# Mutating a minibinder against a bacterial four helix bundle protein

The target is a bacterial four helix bundle protein.

Target sequence: MKKGYLSLDKLEVYQLSRELSKIAWEIYDTLDWKNKKIIGDQFITAADSVGANVAEGFGRFHYLDKVKFYFNARGSLLESRHWLEILNERKMVFSQAKKKFLRCYQNLRPALNGLIDSTMKAKENQPLP

Starting binder sequence: MLEQLRRELEAAAPGIDPDDLEFLRNAYAFVDRPRRRHGAGSADYQFLVRLFAEILRATIASQ

Modelled complex:
């Protein structure tokens, strides 16, 4: 029964979300103030929300609450990729930074899918009152 | 609304990454199943249906 004793810092999804936020900040920090306001603020907010929602869900006792936050995390992850694609189309992100972000995204998406699936399965196995 | 979301999922299925498709089908089943633990309040169930709709459409768009 390791679930109740795992720290947030050891959760793979959380570790990947912190890496995503670090990469997103590297991109955000290169933008001038106009482009930060137009698009960058939305990009960094979406990216940071992934880890924030994972942390919130991890701290919730009830599995339904966990699922709600992890769904929100997944939504934020897909939104962050959307903004990255817009940044790329507008030539506001260096090729190396885009590649780094997408590599992290490609690891994080299936890991987050798995966390949500396992959380839903745990809820399904709860005894009914 | 949930039945329309199921039809939307299955219509889009050929173009969805297999891992995402499996996830979406599991999420649909979780939201669809009539269980007391899901519907402690109808607001919670309706919220999950809206979140599923957003995730489904965002996933389709990201392909």
């Amino acid at each position: 029964m390791k679930k109740g004793y795992l720290s947030l810092d050891k959760l793979e999804v959380y570790q990947l979300s912190r890496e995503l936020s670090k990469i997103a900040w590297e991109i955000y920090d290169t933008l001038d103030w106009k482009n930060k306001k137009i698009i960058g603020d939305q990009f960094i907010t979406a990216a940071d929300s992934v880890g924030a929602n994972v942390a919130e869900g991890f701290g919730r006792f009830h599995y339904l609450d966990k699922v709600k936050f992890y769904f929100n995390a997944r939504g934020s992850l897909l939104e962050s990729r959307h903004w990255l694609e817009i940044l790329n189309e507008r030539k506001m992100v260096f090729s190396q930074a885009k590649k780094k972000f997408l590599r992290c995204y490609q690891n994080l998406r299936p890991a987050l899918n798995g966390l949500i699936d396992s959380t839903m399965k745990a809820k399904e196995n709860q005894p009914l009152p | 609304m949930l039945e329309q979301l199921r039809r939307e999922l299955e219509a889009a299925a050929p173009g969805i990454d297999p891992d995402d498709l499996e996830f979406l089908r599991n999420a649909y089943a979780f939201v669809d199943r009539p269980r007391r633990r899901h519907g402690a309040g109808s607001a919670d169930y309706q919220f999950l249906v809206r979140l599923f709709a957003e995730i489904l459409r965002a996933t389709i768009a990201s392909q």

All structures and outcomes here come from computational prediction, not laboratory measurement.

## A27L

What happens when A27L lengthens a side chain in the binder's second helix?

Prediction: The variant underperforms in silico, leaving the starting sequence as the working design. A27 rests against target F71 and M120, whereas the leucine variant cannot be placed reliably. Space here may be tight.

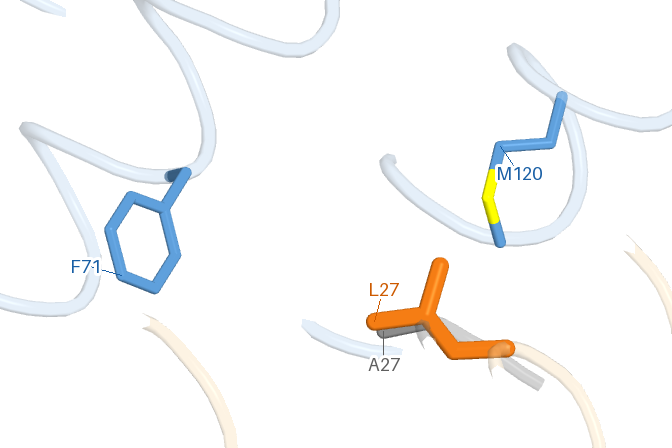
A27L, with the old side chain gray, the new one orange, and target F71 and M120 blue. Each close-up shows one of several predicted models, with close polar atoms joined by dashes; a bond that most other predictions lack is treated as absent in the text.

## F30D

How does F30D, a negative charge further along that helix, fare?

Prediction: Predicted binding is reduced. F30 lies against target L64, V67, M120, K123 and E124. Aspartate yields no dependable pose and probably suits this largely nonpolar patch poorly, so F30 stays.

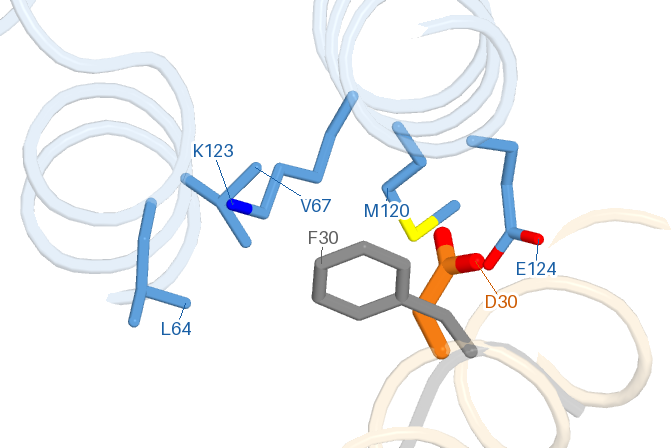
F30D overlaid on the earlier pose, beside target L64, V67 and M120.

## A27Y/F30W

What if A27Y/F30W enlarges both positions with aromatic side chains?

Prediction: The pair is predicted to destabilize the complex and is dropped. Both original residues touch target M120, but the variant's placement is uncertain. Crowding is plausible, though neither mutation can be blamed individually.

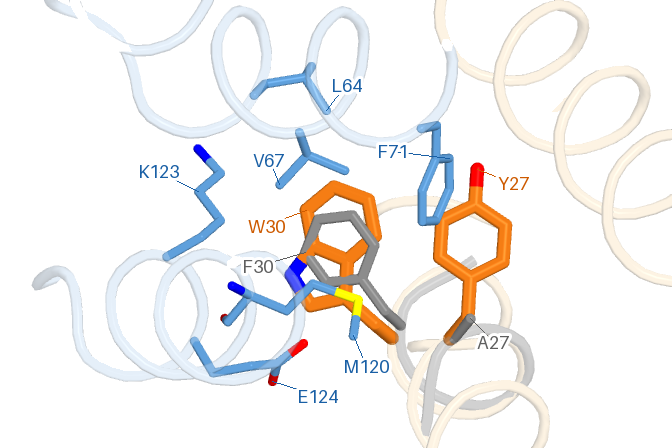
A27Y/F30W overlaid on the earlier pose, near target L64, F71 and M120.

## L48H

What does L48H do in the binder's third helix?

Prediction: It reduces predicted binding, so leucine remains. L48 meets target L64 and F71, nonpolar neighbors that may disfavor a polar ring. Histidine's own contacts cannot be assigned with confidence.

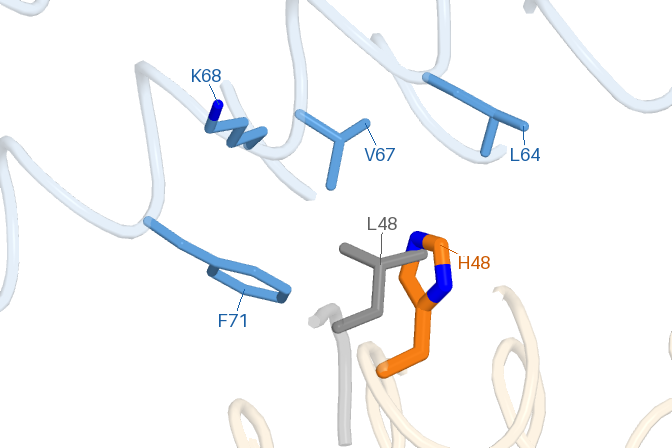
L48H beside target L64, V67, K68 and F71.

## F23R/R35Q

How does the second helix respond to F23R/R35Q?

Prediction: This variant underperforms badly in silico and is set aside. F23 touches target F71, R74, N113 and I116, while binder R35 has no consistent partner. No trustworthy pose emerges, but trading an aromatic ring for positive charge beside R74 seems the likelier cause.

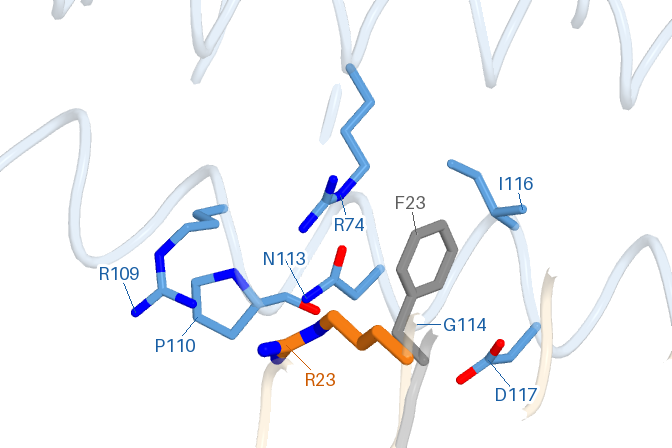
F23R overlaid on the earlier pose, among target R74, R109, N113 and I116.

## F30L

What about F30L, which is smaller but still hydrophobic?

Prediction: Modelled binding is reduced, and F30 is retained. The variant has no clear placement. Leucine may be unable to span the target surface from L64 to K123 as phenylalanine does, suggesting that shape matters alongside hydrophobicity.

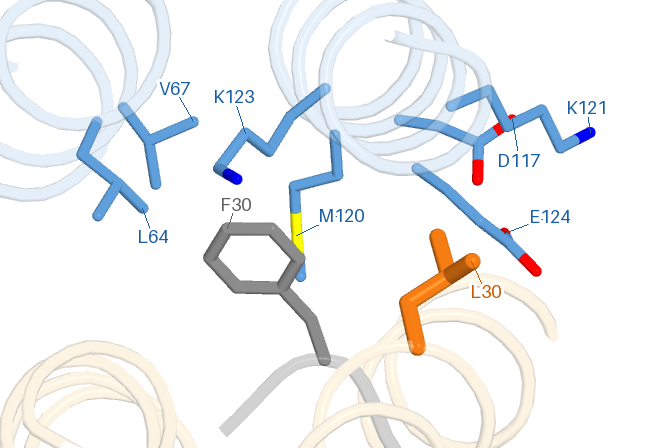
F30L near target L64, V67, M120 and K123.

## E22R/A58L

What follows when E22R/A58L reverses a charge in the second helix and adds bulk to the third?

Prediction: Predicted binding is improved, making this the working design. Position 22 has no regular target partner before or after. L58 keeps alanine's contact with target L78 and may cover it more fully, while binder D19 gains a hydrogen bond to target N113. Either mutation could contribute.

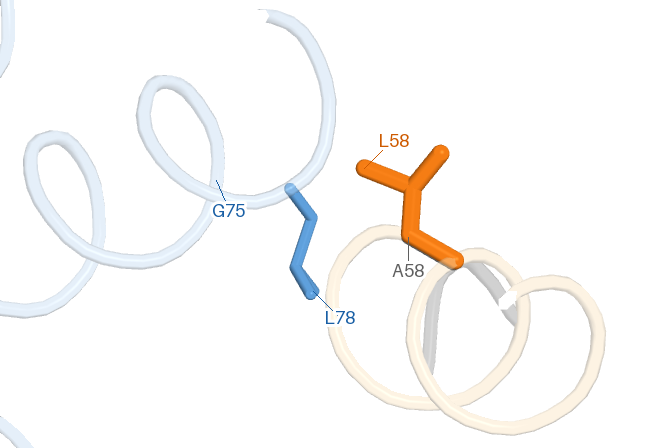
A58L beside target G75 and L78.

## I55Y

How does I55Y, an aromatic replacement in the third helix, compare?

Prediction: It is predicted to destabilize the complex greatly, so I55 stays. Tyrosine keeps isoleucine's packing against target F71 and R74 and adds hydrogen bonds to R74 and N113. However, binder D20, F30 and R37 lose packing against target R109, E124 and L128, respectively. The larger ring may disturb the wider fit.

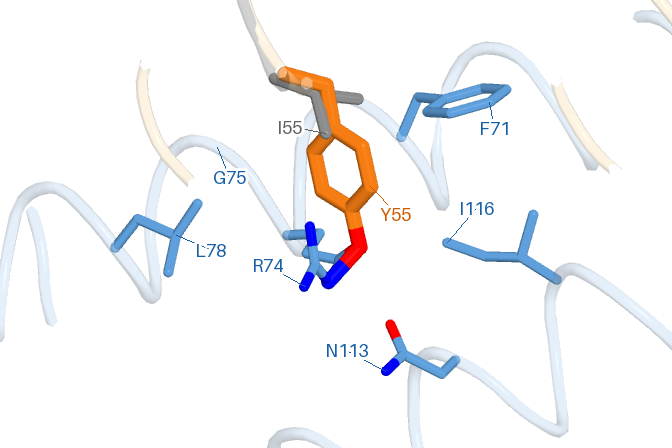
I55Y among target F71, R74, L78 and N113.

## D20W/F23K

What is the effect of D20W/F23K early in the second helix?

Prediction: Predicted binding is sharply reduced, and neither mutation is kept. D20 forms salt bridges with target R74 and R109 and a hydrogen bond to N113. Tryptophan cannot supply that charge, and lysine replaces the F23 ring with a cation near R74. Both may hurt, although the new arrangement is unresolved.

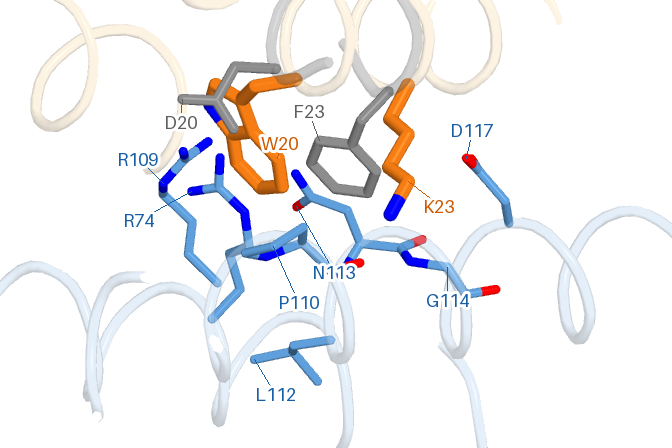
D20W/F23K overlaid on the earlier pose, near target R74, R109 and N113.

## L48M

What changes with L48M, a more flexible nonpolar side chain?

Prediction: Predicted binding is essentially unchanged, and L48 remains. In the working design, leucine touches target K68 and F71; methionine also reaches L64. Around target R109, binder S62 gains a hydrogen bond while D17 loses its salt bridge and D20 its packing. Gains and losses may cancel.

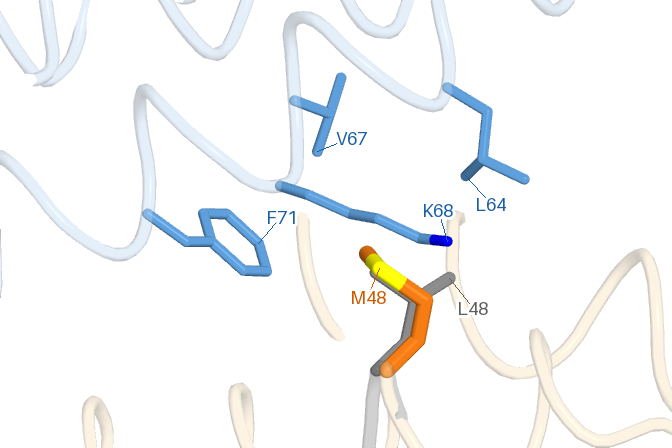
L48M beside target L64, K68 and F71.

## F47E/L51H

What if F47E/L51H makes the third helix more polar?

Prediction: The variant performs about equally in silico and is not adopted. E47 keeps phenylalanine's contact with target K68 and adds a salt bridge. L51 touches target F71 and N72, whereas H51 rests against K68 and F71 and hydrogen-bonds to N72. These bonds may just repay the cost of shedding water.

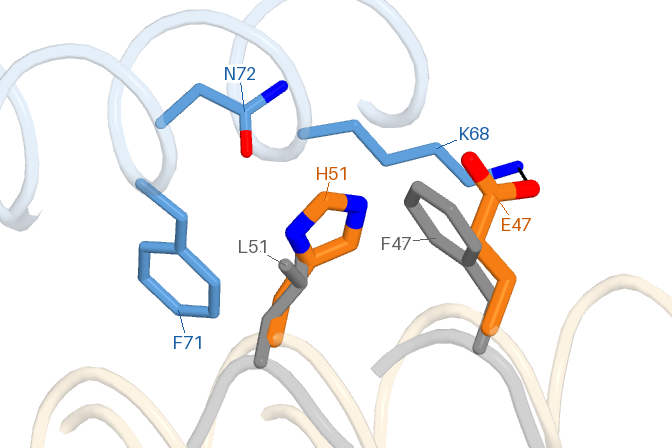
F47E/L51H with target K68, F71 and N72.

## E54R

How does E54R, a charge reversal in the third helix, perform?

Prediction: It outperforms the working design by a wide margin in silico and replaces it. E54 has no lasting target contact, but arginine lies over target G75 and forms a salt bridge with E79. Complementary charge probably explains the gain. Elsewhere, binder R33 pairs with target E124, while binder F23 loses touch with target F71.

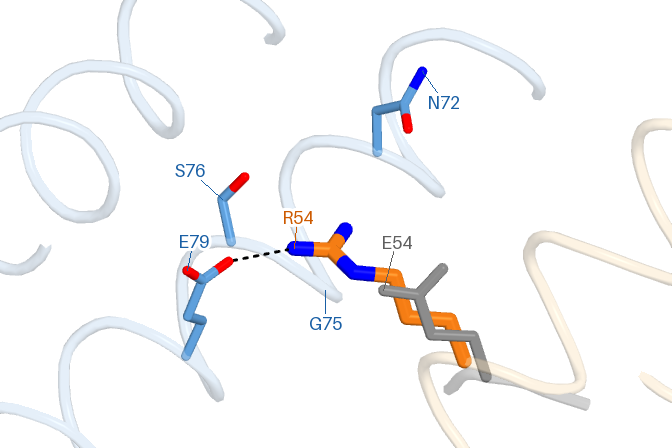
E54R near target G75, S76 and E79.

## F30M/F47R

What comes of altering both contacting helices with F30M/F47R?

Prediction: Computed binding is greatly reduced, and the pair is discarded. With no reliable pose, the causes remain tentative. Methionine may cover the target patch around V67 and M120 less well than F30, and arginine may repel target K68, which F47 touches.

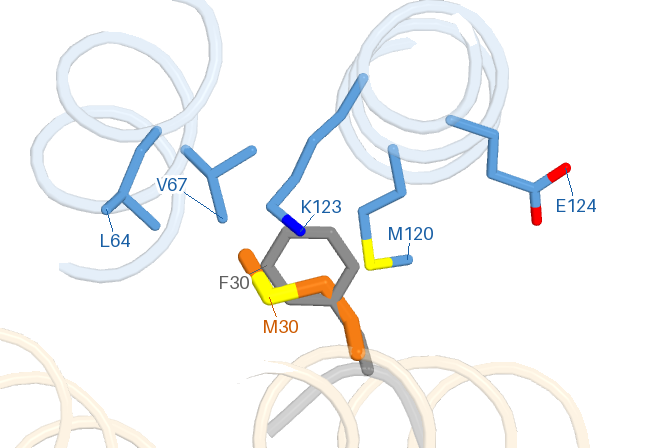
F30M beside target L64, V67 and M120.

## R37K

What does R37K, exchanging basic residues late in the second helix, do?

Prediction: It leaves predicted binding about unchanged, so R37 stays. Arginine has no persistent partner in this comparison, and lysine only grazes target L128, consistent with a peripheral position.

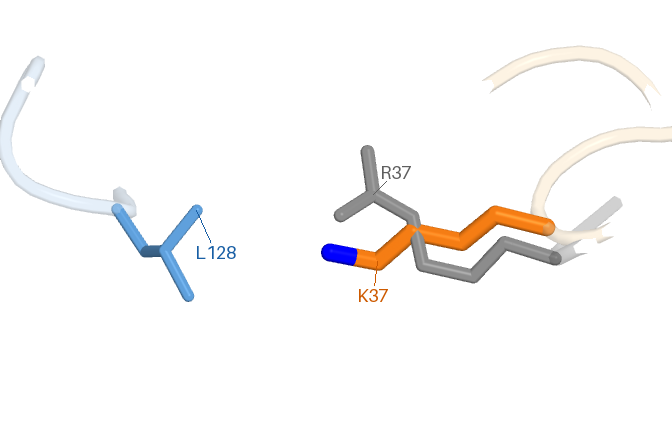
R37K near target L128.

## Y45V/L58H

How does Y45V/L58H, at opposite ends of the third helix, fare?

Prediction: It is predicted to destabilize the complex strongly and is not carried forward. Valine loses tyrosine's contact with target L64, and binder L48 loses its contact with target K68. Position 58 shifts from target G75 and L78 to L78 and E79. Poorer hydrophobic packing at either site could be responsible.

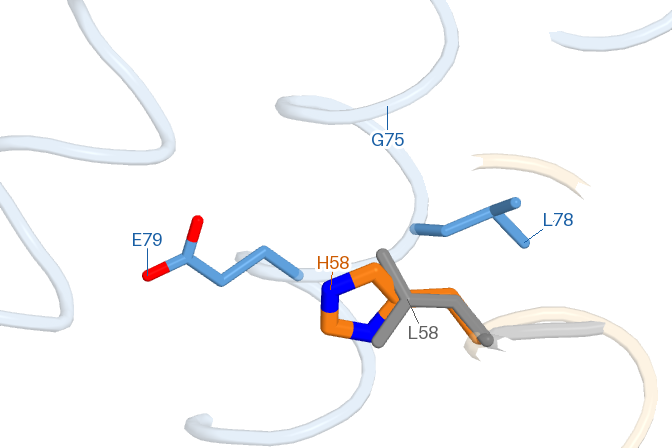
L58H with target G75, L78 and E79.

## S62Q

What happens when S62Q lengthens a polar side chain near the binder's C-terminus?

Prediction: Modelled binding is improved, and Q62 joins the working design. Serine only brushes target R81, whereas glutamine hydrogen-bonds to the backbone of target L78. Its extra reach probably helps secure this end of the helix.

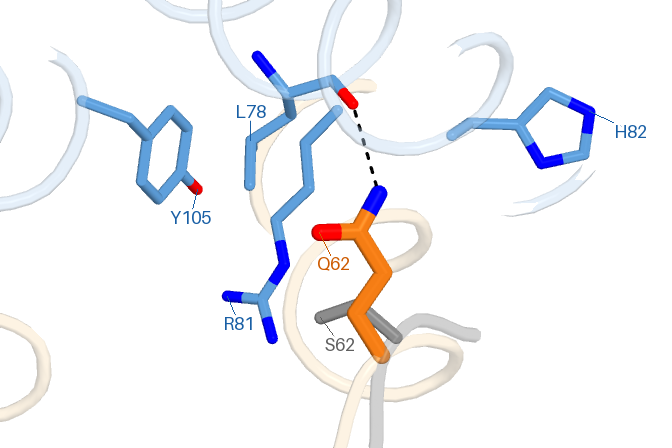
S62Q among target L78, R81, H82 and Y105.

## P34I/L51A

What if P34I/L51A replaces a proline in the second helix and trims a leucine in the third?

Prediction: The pair is predicted to stabilize the complex and is carried forward. Unlike proline, I34 consistently touches target L64. A51 keeps leucine's contact with target F71 but gives up K68 and N72. Binder F47 now reaches N72, and binder R54 hydrogen-bonds to target S76, although binder A27 loses target M120. The helices may settle more favorably, but the mutations' contributions cannot be separated.

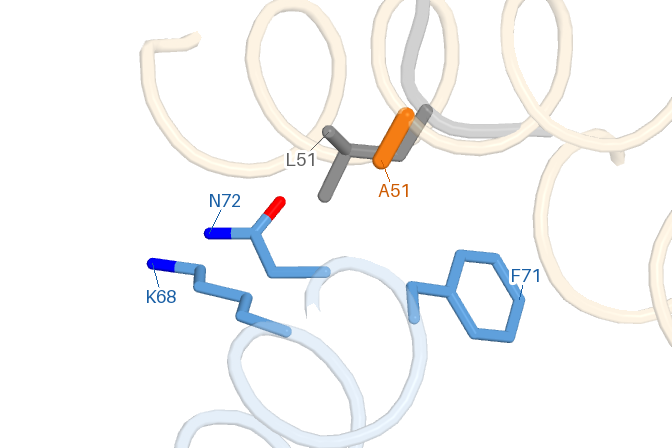
L51A beside target K68, F71 and N72.

## D19S/A51T

What results when D19S/A51T puts a hydroxyl on each contacting helix?

Prediction: The variant underperforms in silico and is not kept. Serine loses aspartate's hydrogen bond to target N113, while threonine, like alanine, touches target F71. The binder also adopts a different pose, so the lost bond may be only part of the explanation.

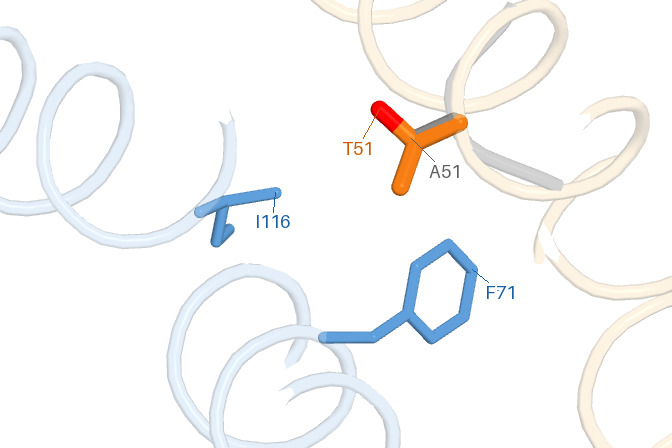
A51T near target F71 and I116, with the previous binder overlaid on the new pose.

## What this target wants from a binder

The best design overall carries E22R/P34I/L51A/E54R/A58L/S62Q. It far outperforms the start in silico, and its interface is confidently predicted.

Final binder sequence: MLEQLRRELEAAAPGIDPDDLRFLRNAYAFVDRIRRRHGAGSADYQFLVRAFARILRLTIAQQ

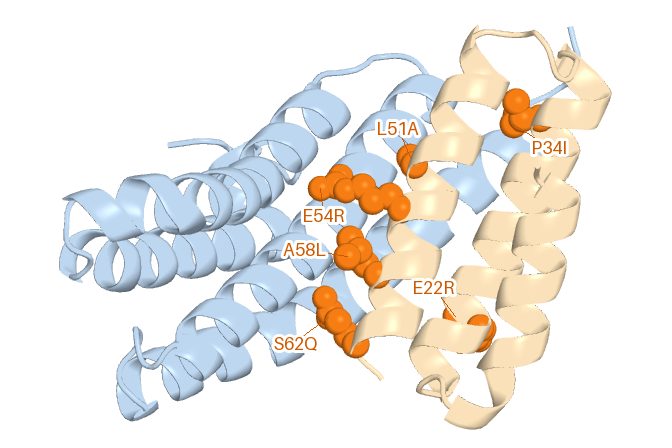
The final complex, with the target pale blue, the binder pale orange and the side chains that differ from the start as orange spheres.

The predictions favor a hydrophobic core on the binder's second and third helices. Phenylalanine suits position 23, against target R74 and I116, and position 30, against target L64, V67 and M120. Target F71 is surrounded by a small A27, leucine or methionine at 48, I55 and the more permissive position 51, here alanine. Nonpolar I34 and L58, each introduced with another mutation, cover target L64 and L78.

Around that core, the predictions favor matched charges and polar groups with sufficient reach. Binder D20 pairs with target R74 and R109, binder D44 with target K68, and binder R54 with target E79, while binder Q62 bonds to the target backbone at L78.

They disfavor replacing binder F30, enlarging A27, and introducing histidine at 48 or tyrosine at 55. Paired mutations also caution against positive charge at 23. Added hydrogen bonds do not guarantee better predicted binding, so each must be weighed against the packing that changes with it.